The target was a bacterial transcriptional regulator of the Lrp/AsnC family, from Alphaproteobacteria. Its site comprised a helical stretch and the exposed β-strand that follows it, with hydrophobic side chains set among charged and polar ones.

Target sequence: MPLLDGYDRKILTELQRSGRIAMSELAERVGLSASPCWRRVRRLEDAGVIRGYGARIAPEMVGLGLNVFVYVSLNLHQAEGFEAIIGERPEVIECYAITGNSDYLLHVMVPDMEAFDTFLRTELVHMPGVDRVNTTFALKAVKQATPLPLDRPSTSSKPPPKAAG

Starting binder, a 76-residue minibinder: MRRRSRRRRRRRYVLHARILYRNRYGNLVYIELPFYFFVREDELDDVVRKRLRRLERLLSGMDGIREVEIYLEERD

Predicted complex (target, then binder):
Amino acid sequence: MPLLDGYDRKILTELQRSGRIAMSELAERVGLSASPCWRRVRRLEDAGVIRGYGARIAPEMVGLGLNVFVYVSLNLHQAEGFEAIIGERPEVIECYAITGNSDYLLHVMVPDMEAFDTFLRTELVHMPGVDRVNTTFALKAVKQATPLPLDRPSTSSKPPPKAAG
Amino acid sequence: MRRRSRRRRRRRYVLHARILYRNRYGNLVYIELPFYFFVREDELDDVVRKRLRRLERLLSGMDGIREVEIYLEERD
């Protein structure tokens, strides 16, 4: 697991805000010259800390107006292939194996209730091992995917490493 | 000063729909659809009727239904 110093954290913070930022501007904002900044970005990419770059899209502006959170319980003896099938469904934008009374939590994003009803009826209730489906409809998005909070120290008691240079 | 009736205040209600469905593989699936309302008692019938009509449309598209239980719960 790579160690992140203060410059790394500043770089990640800026890139989460603007992935299209020019390298020279990024370097200036984090207090580095261009070459060290570029090497740090490359290292973060090579180490898998930066998984990629993408646009952040407002779902309501592209017709995806309904968020549904679905708790799914499986009969585990009959559940082979469930995760693979979930991975193929574009309507399911997140899926977590969870503790508690259910086995999985799905975040389903669709245009409206009719689309959700169709997904439920034609797909979800037929997936391998599905034994119980409990739906919860989001009424209002109070807070959605925000940049990861990188200004917190590590959970170890070690102080952050000094910046390179 | 007289207190207002609790029936005039907004209360939380949950319309529970529980459906036992036999899927195309012959397996039984329990589907739970809780719908939440925060309304006065005199508004309740209207919102529940609207939700029941949508639920009826969902159920009419499902040919494996074995049981349907629908009930209303007051959640203070």

Every statement about binding was inferred from predicted structures, and neither structures nor outcomes were measured.

In the starting model, the binder's second strand paired with target D131, V133 and T135. The end of its first strand and the adjoining loop covered target V125 and H126, while its second helix lay against target M113, D117 and L120. Each mutant was made from the running best and compared with it.

## Mutant 1: L58F

L58F, in the binder's second helix, was predicted to bind about as well as the starting design. Phenylalanine kept leucine's contacts with target D117 and L120 and also reached R121. Elsewhere, binder N27 gained a hydrogen bond to target Q78, but binder L33 and R54 lost touch with target F137 and M113, respectively. These shifts may have cancelled out, and leucine stayed.

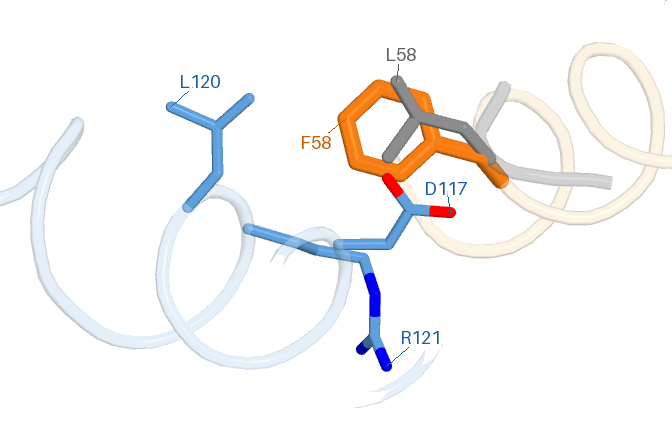
L58F beside target D117, L120 and R121, with the old side chain gray, the new one orange and target residues blue, as in all close-ups. Here and below, any dashes link polar atoms that lie close in one sampled model; the text goes by what most predictions agree on, which may be fewer bonds.

## Mutant 2: V29Y

With V29Y in the second strand, the binder was predicted to bind far worse. Valine had rested against target V125 and V130, whereas the mutant could not be placed reliably on the target. A tyrosine ring was probably too large for this hydrophobic spot.

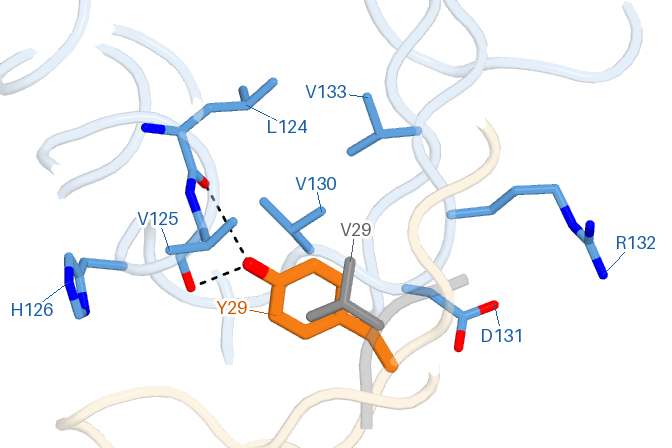
V29Y with target residues including V125, V130 and V133.

## Mutant 3: P34N

The second-strand edit P34N was predicted to bind better and became the running best. Proline had only leaned on target T135, while asparagine hydrogen-bonded to target N134 and the T135 backbone. Proline also lacks the amide hydrogen used in strand pairing, so its removal may have helped in itself.

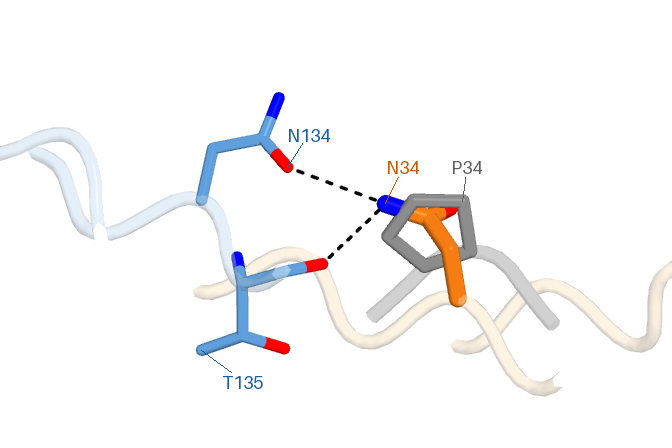
P34N next to target N134 and T135.

## Mutant 4: V29Y

V29Y, now on the N34 background, was again predicted to bind far worse. No dependable complex emerged to replace the one in which valine met target V125 and V130. The added hydrogen bonds farther along the strand apparently could not offset a poor fit here.

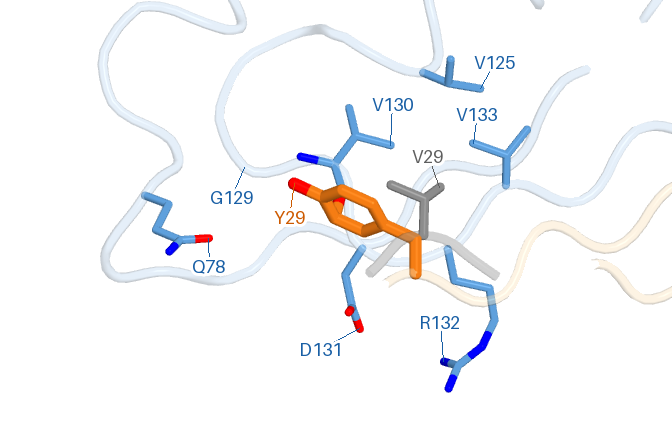
V29Y with target residues including Q78, V125 and V130.

## Mutant 5: Y21W

Y21W, in the first strand, gave a binder predicted to bind much worse. Tyrosine had lain against target V125 and H126, and the mutant's position was too uncertain to assign contacts. Tryptophan retained aromatic character, so its wider ring system or the missing hydroxyl may have been responsible.

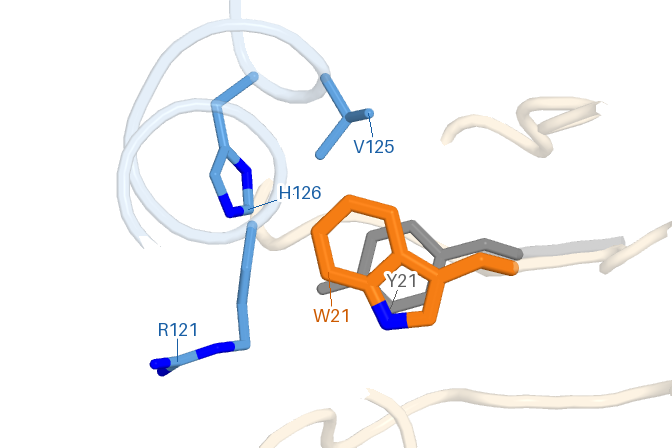
Y21W near target R121, V125 and H126.

## Mutant 6: N23F and Y25Q

The mutant combining N23F in the first strand with Y25Q in the following loop was predicted to bind far worse. Both original residues had touched target H126, and N23 had hydrogen-bonded to the target V125 backbone, which a phenylalanine side chain cannot do. The mutant's placement was unreliable, and the effects of the edits could not be separated.

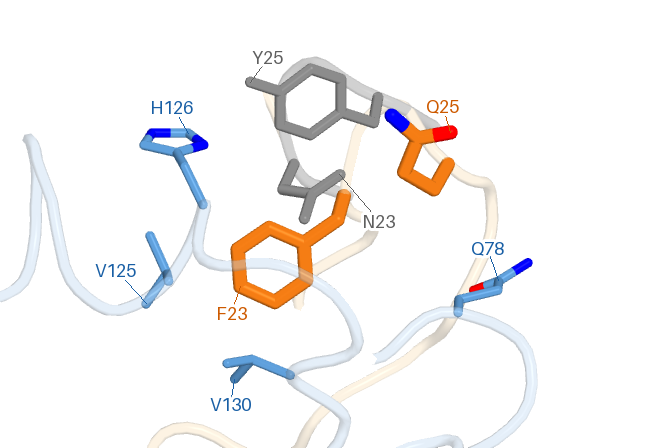
N23F and Y25Q, overlaid on the earlier design's pose, near target Q78, V125, H126 and V130.

## Mutant 7: I31M and L33S

Together, the second-strand edits I31M and L33S were predicted to make binding much worse. I31 had contacted target V125, and L33 target T135, but no convincing arrangement was found for the mutant. Methionine is more flexible than isoleucine and serine offers little nonpolar surface, so either might have loosened the packing beside the paired strands.

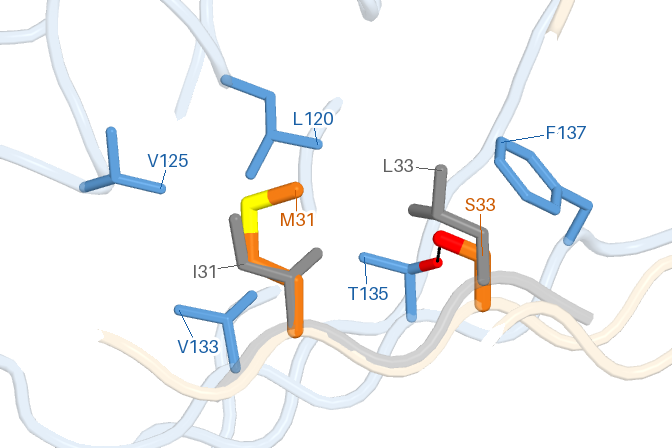
I31M and L33S facing target L120, V125, V133, T135 and F137.

## Mutant 8: L58Y

The L58Y mutant was predicted to bind worse. Leucine in the running best touched only target D117, and so did tyrosine, leaving the decline unexplained by contacts. Since phenylalanine had been tolerated on the starting background, the hydroxyl was a more plausible cause than the ring.

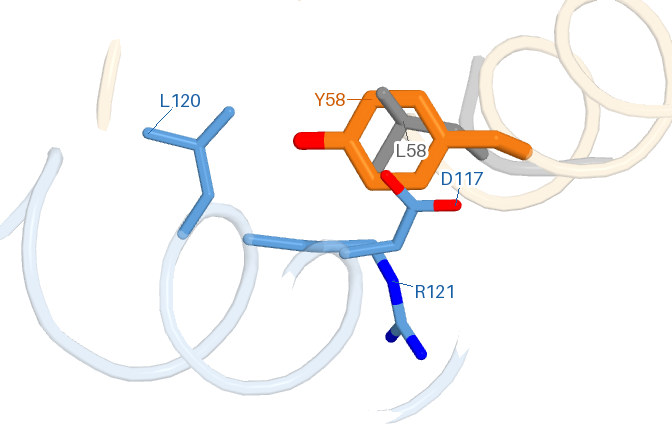
L58Y alongside target D117, L120 and R121.

## Mutant 9: N23L and N34H

When N23L and N34H were introduced together, the binder was predicted to bind far worse. The first-strand asparagine had hydrogen-bonded to the target V125 backbone, and the second-strand one to target N134 and the T135 backbone. The mutant yielded no trustworthy complex. Leucine's side chain cannot form such bonds and histidine's geometry differs, so either edit could have been at fault.

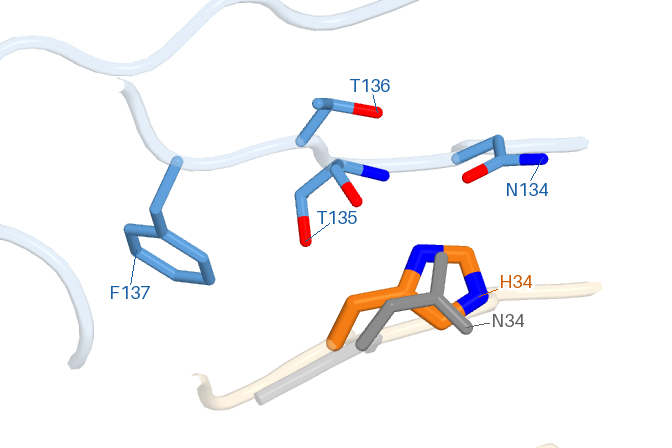
N34H beside target N134, T135, T136 and F137.

## Mutant 10: V29A

Shortening the side chain with V29A was predicted to make binding far worse, and the binder's location became uncertain. Alanine was probably too small to reproduce valine's contact with target V125 and V130. Alongside the tyrosine mutants, this suggested a narrow size requirement, although valine's strong preference for β-strands may also have mattered.

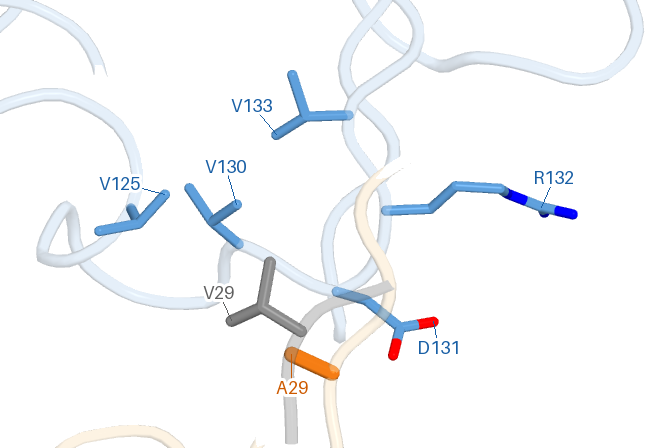
V29A with target residues including V125, V130 and V133.

## Mutant 11: R24Q

The loop edit R24Q left predicted binding essentially unchanged and was not retained. Glutamine, like arginine, lay against target H126 and hydrogen-bonded to it through the binder's backbone. That bond needs no particular side chain, which may explain why the charge was dispensable.

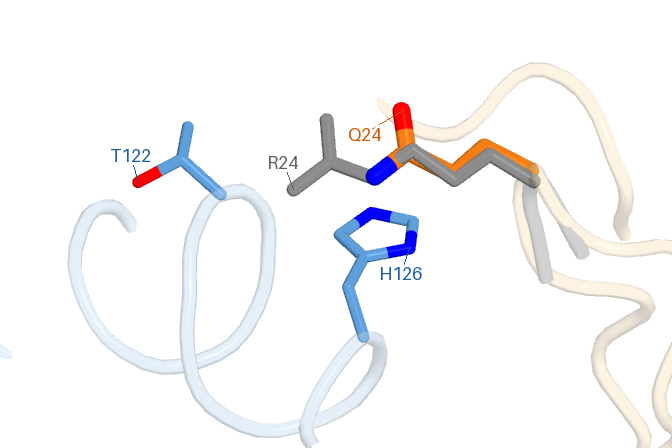
R24Q near target T122 and H126.

## Mutant 12: I31V

I31V was predicted to bind about equally well, so isoleucine remained. The contact at this position moved from target V125 to L120. Binder L58 also reached target L120, while binder E32 lost its salt bridge to target R132. A slightly smaller branched hydrophobic residue thus seemed acceptable.

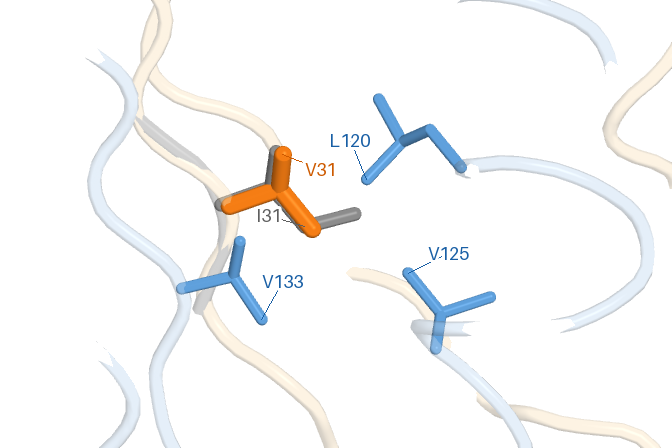
I31V facing target L120, V125 and V133.

## Mutant 13: Y30R and R54W

Carrying Y30R in the second strand and R54W in the second helix, this mutant was predicted to bind better and became the running best. R30 preserved tyrosine's backbone pairing with target D131 and V133 and its contact with target R132, despite bringing like charges together.

R54 had touched target M113 and E114 and formed a salt bridge with D117. Tryptophan instead lay against M113, F116 and D117 and hydrogen-bonded to the M113 backbone, while binder L58 gained contact with target L120. Covering hydrophobic surface with the indole ring was a plausible benefit, but neither edit was tested alone.

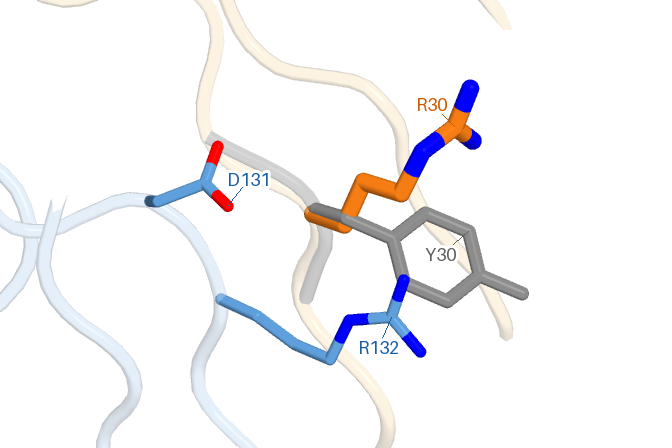
Y30R beside target D131 and R132.

## Mutant 14: N27R

Predicted binding was much the same with N27R, which was not kept. At this end of the second strand, asparagine and arginine both merely grazed target Q78, so the added length and charge apparently found little to engage.

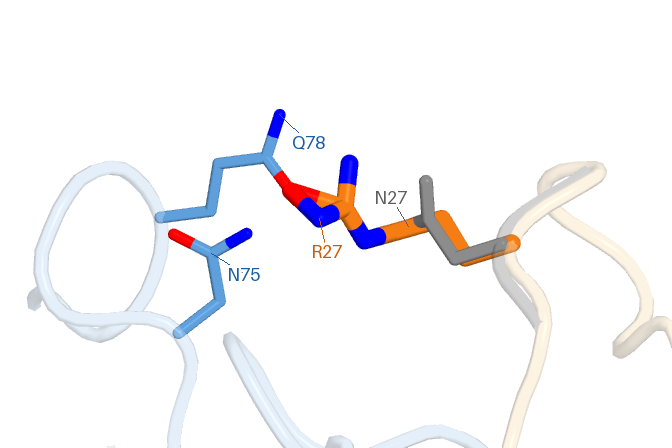
N27R near target N75 and Q78.

## Mutant 15: L28M

L28M, at the next strand position, was predicted to bind neither better nor worse and was set aside. Both side chains had only marginal contact with target V130 and D131, consistent with a position that contributed little to the interface.

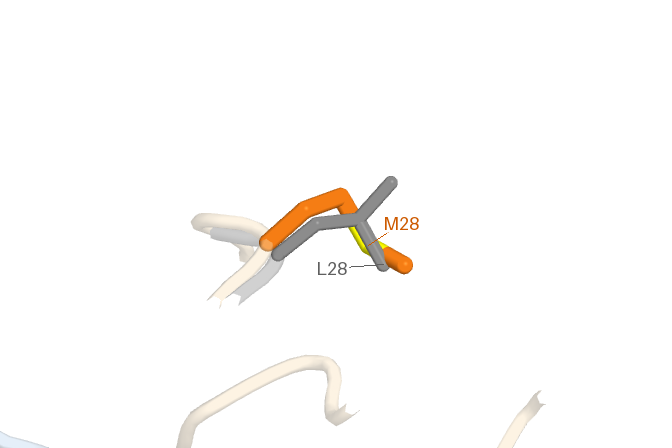
L28M, with no target residue close enough to be drawn.

## Mutant 16: G61R

With G61R in the second helix, the binder was predicted to bind better, and the edit was carried forward. Glycine had scarcely reached target R121. Arginine lay against that residue and formed salt bridges with target E114 and D117. Attraction to this acidic patch probably outweighed repulsion from R121, and replacing glycine may also have steadied the helix.

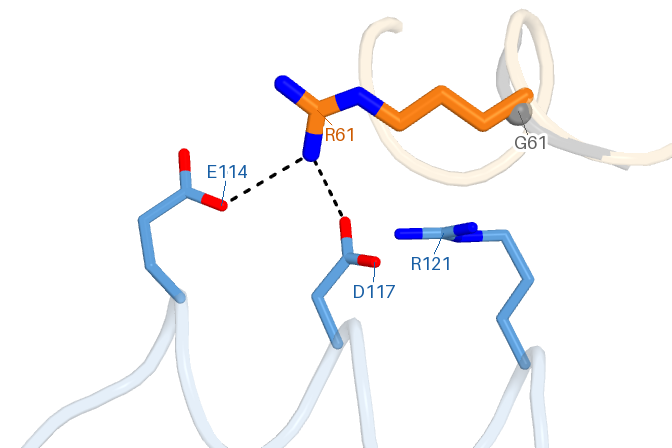
G61R with target E114, D117 and R121.

## Mutant 17: L58I

The isomeric swap L58I was predicted to bind worse. Leucine by then touched target D117, L120 and R121, whereas isoleucine retained only D117, and binder I31 lost contact with target V133. Branching closer to the backbone probably gave the side chain a poorer shape for reaching across the target helix.

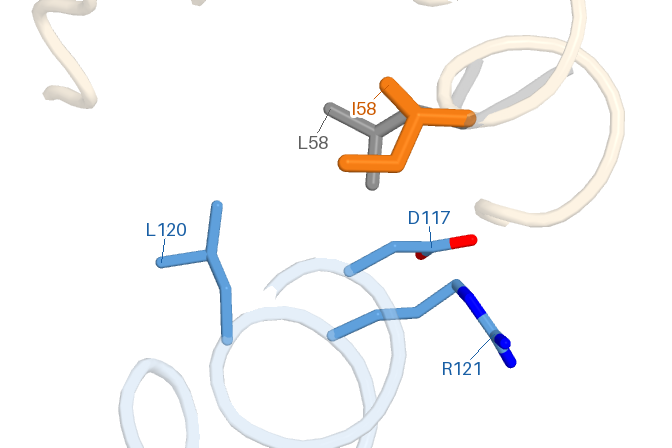
L58I against target D117, L120 and R121.

## Mutant 18: R24T and L58R

R24T in the loop, paired with L58R in the helix, was predicted to bind far worse. Threonine still touched and hydrogen-bonded to target H126, though no longer through the binder's backbone. R58 made a salt bridge with target D117 but gave up L120 and R121. Binder W54 also lost target F116 and its bond to the M113 backbone, and binder I31 lost target V133. Disrupted hydrophobic packing was a likely cause, although neither edit could be blamed individually.

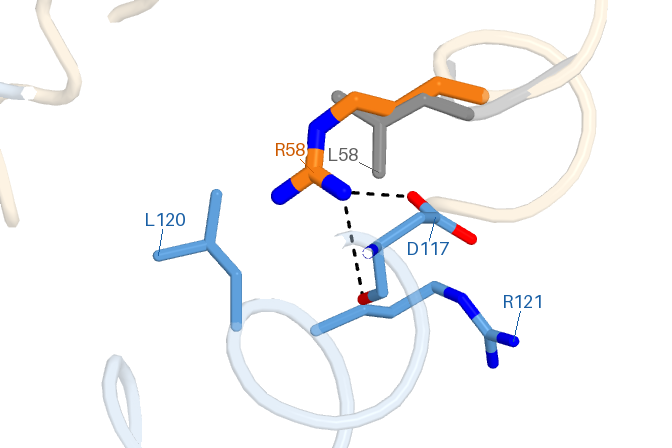
L58R near target D117, L120 and R121.

## Final design and target preferences

The best design overall was mutant 16, which carried Y30R, P34N, R54W and G61R. Its interface was modelled with confidence, and it was predicted to bind far better than the starting design.

Final sequence: MRRRSRRRRRRRYVLHARILYRNRYGNLVRIELNFYFFVREDELDDVVRKRLRWLERLLSRMDGIREVEIYLEERD

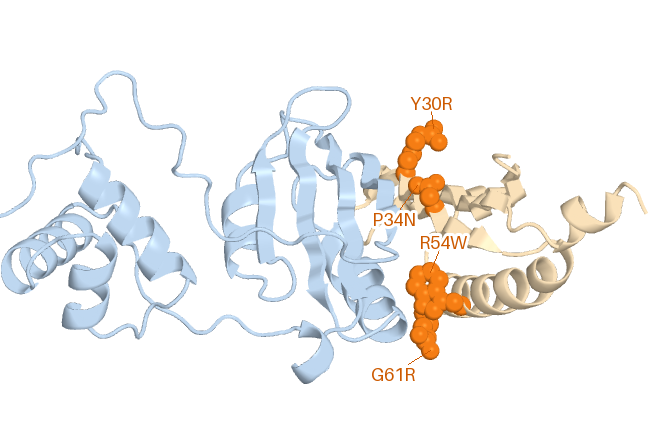
The final complex, with the target pale blue, the binder pale orange and side chains that differ from the start as orange spheres.

The predictions favored a binder strand paired through positions 30, 32 and 34 with target D131, V133 and T135. Asparagine suited position 34 better than proline, and binder E32 complemented target R132. Toward the hydrophobic patch around target V125, they favored valine at 29, isoleucine or valine at 31, and tyrosine at 21. Binder N23, Y25 and L33 seemed worth keeping, although they were only changed in paired edits.

On the binder helix, the predictions favored leucine at 58 against target L120, with phenylalanine tolerated early on, and arginine at 61 toward target E114 and D117. Tryptophan at 54 covered target M113 and F116, though its benefit was seen only together with R30. Positions 27 and 28 tolerated the swaps tried, as did 24 with glutamine.

The changes to avoid, by these predictions, were a much larger or smaller residue at 29, tryptophan at 21, and tyrosine or isoleucine at 58. Trading hydrophobic packing at 58 for a salt bridge also looked unpromising.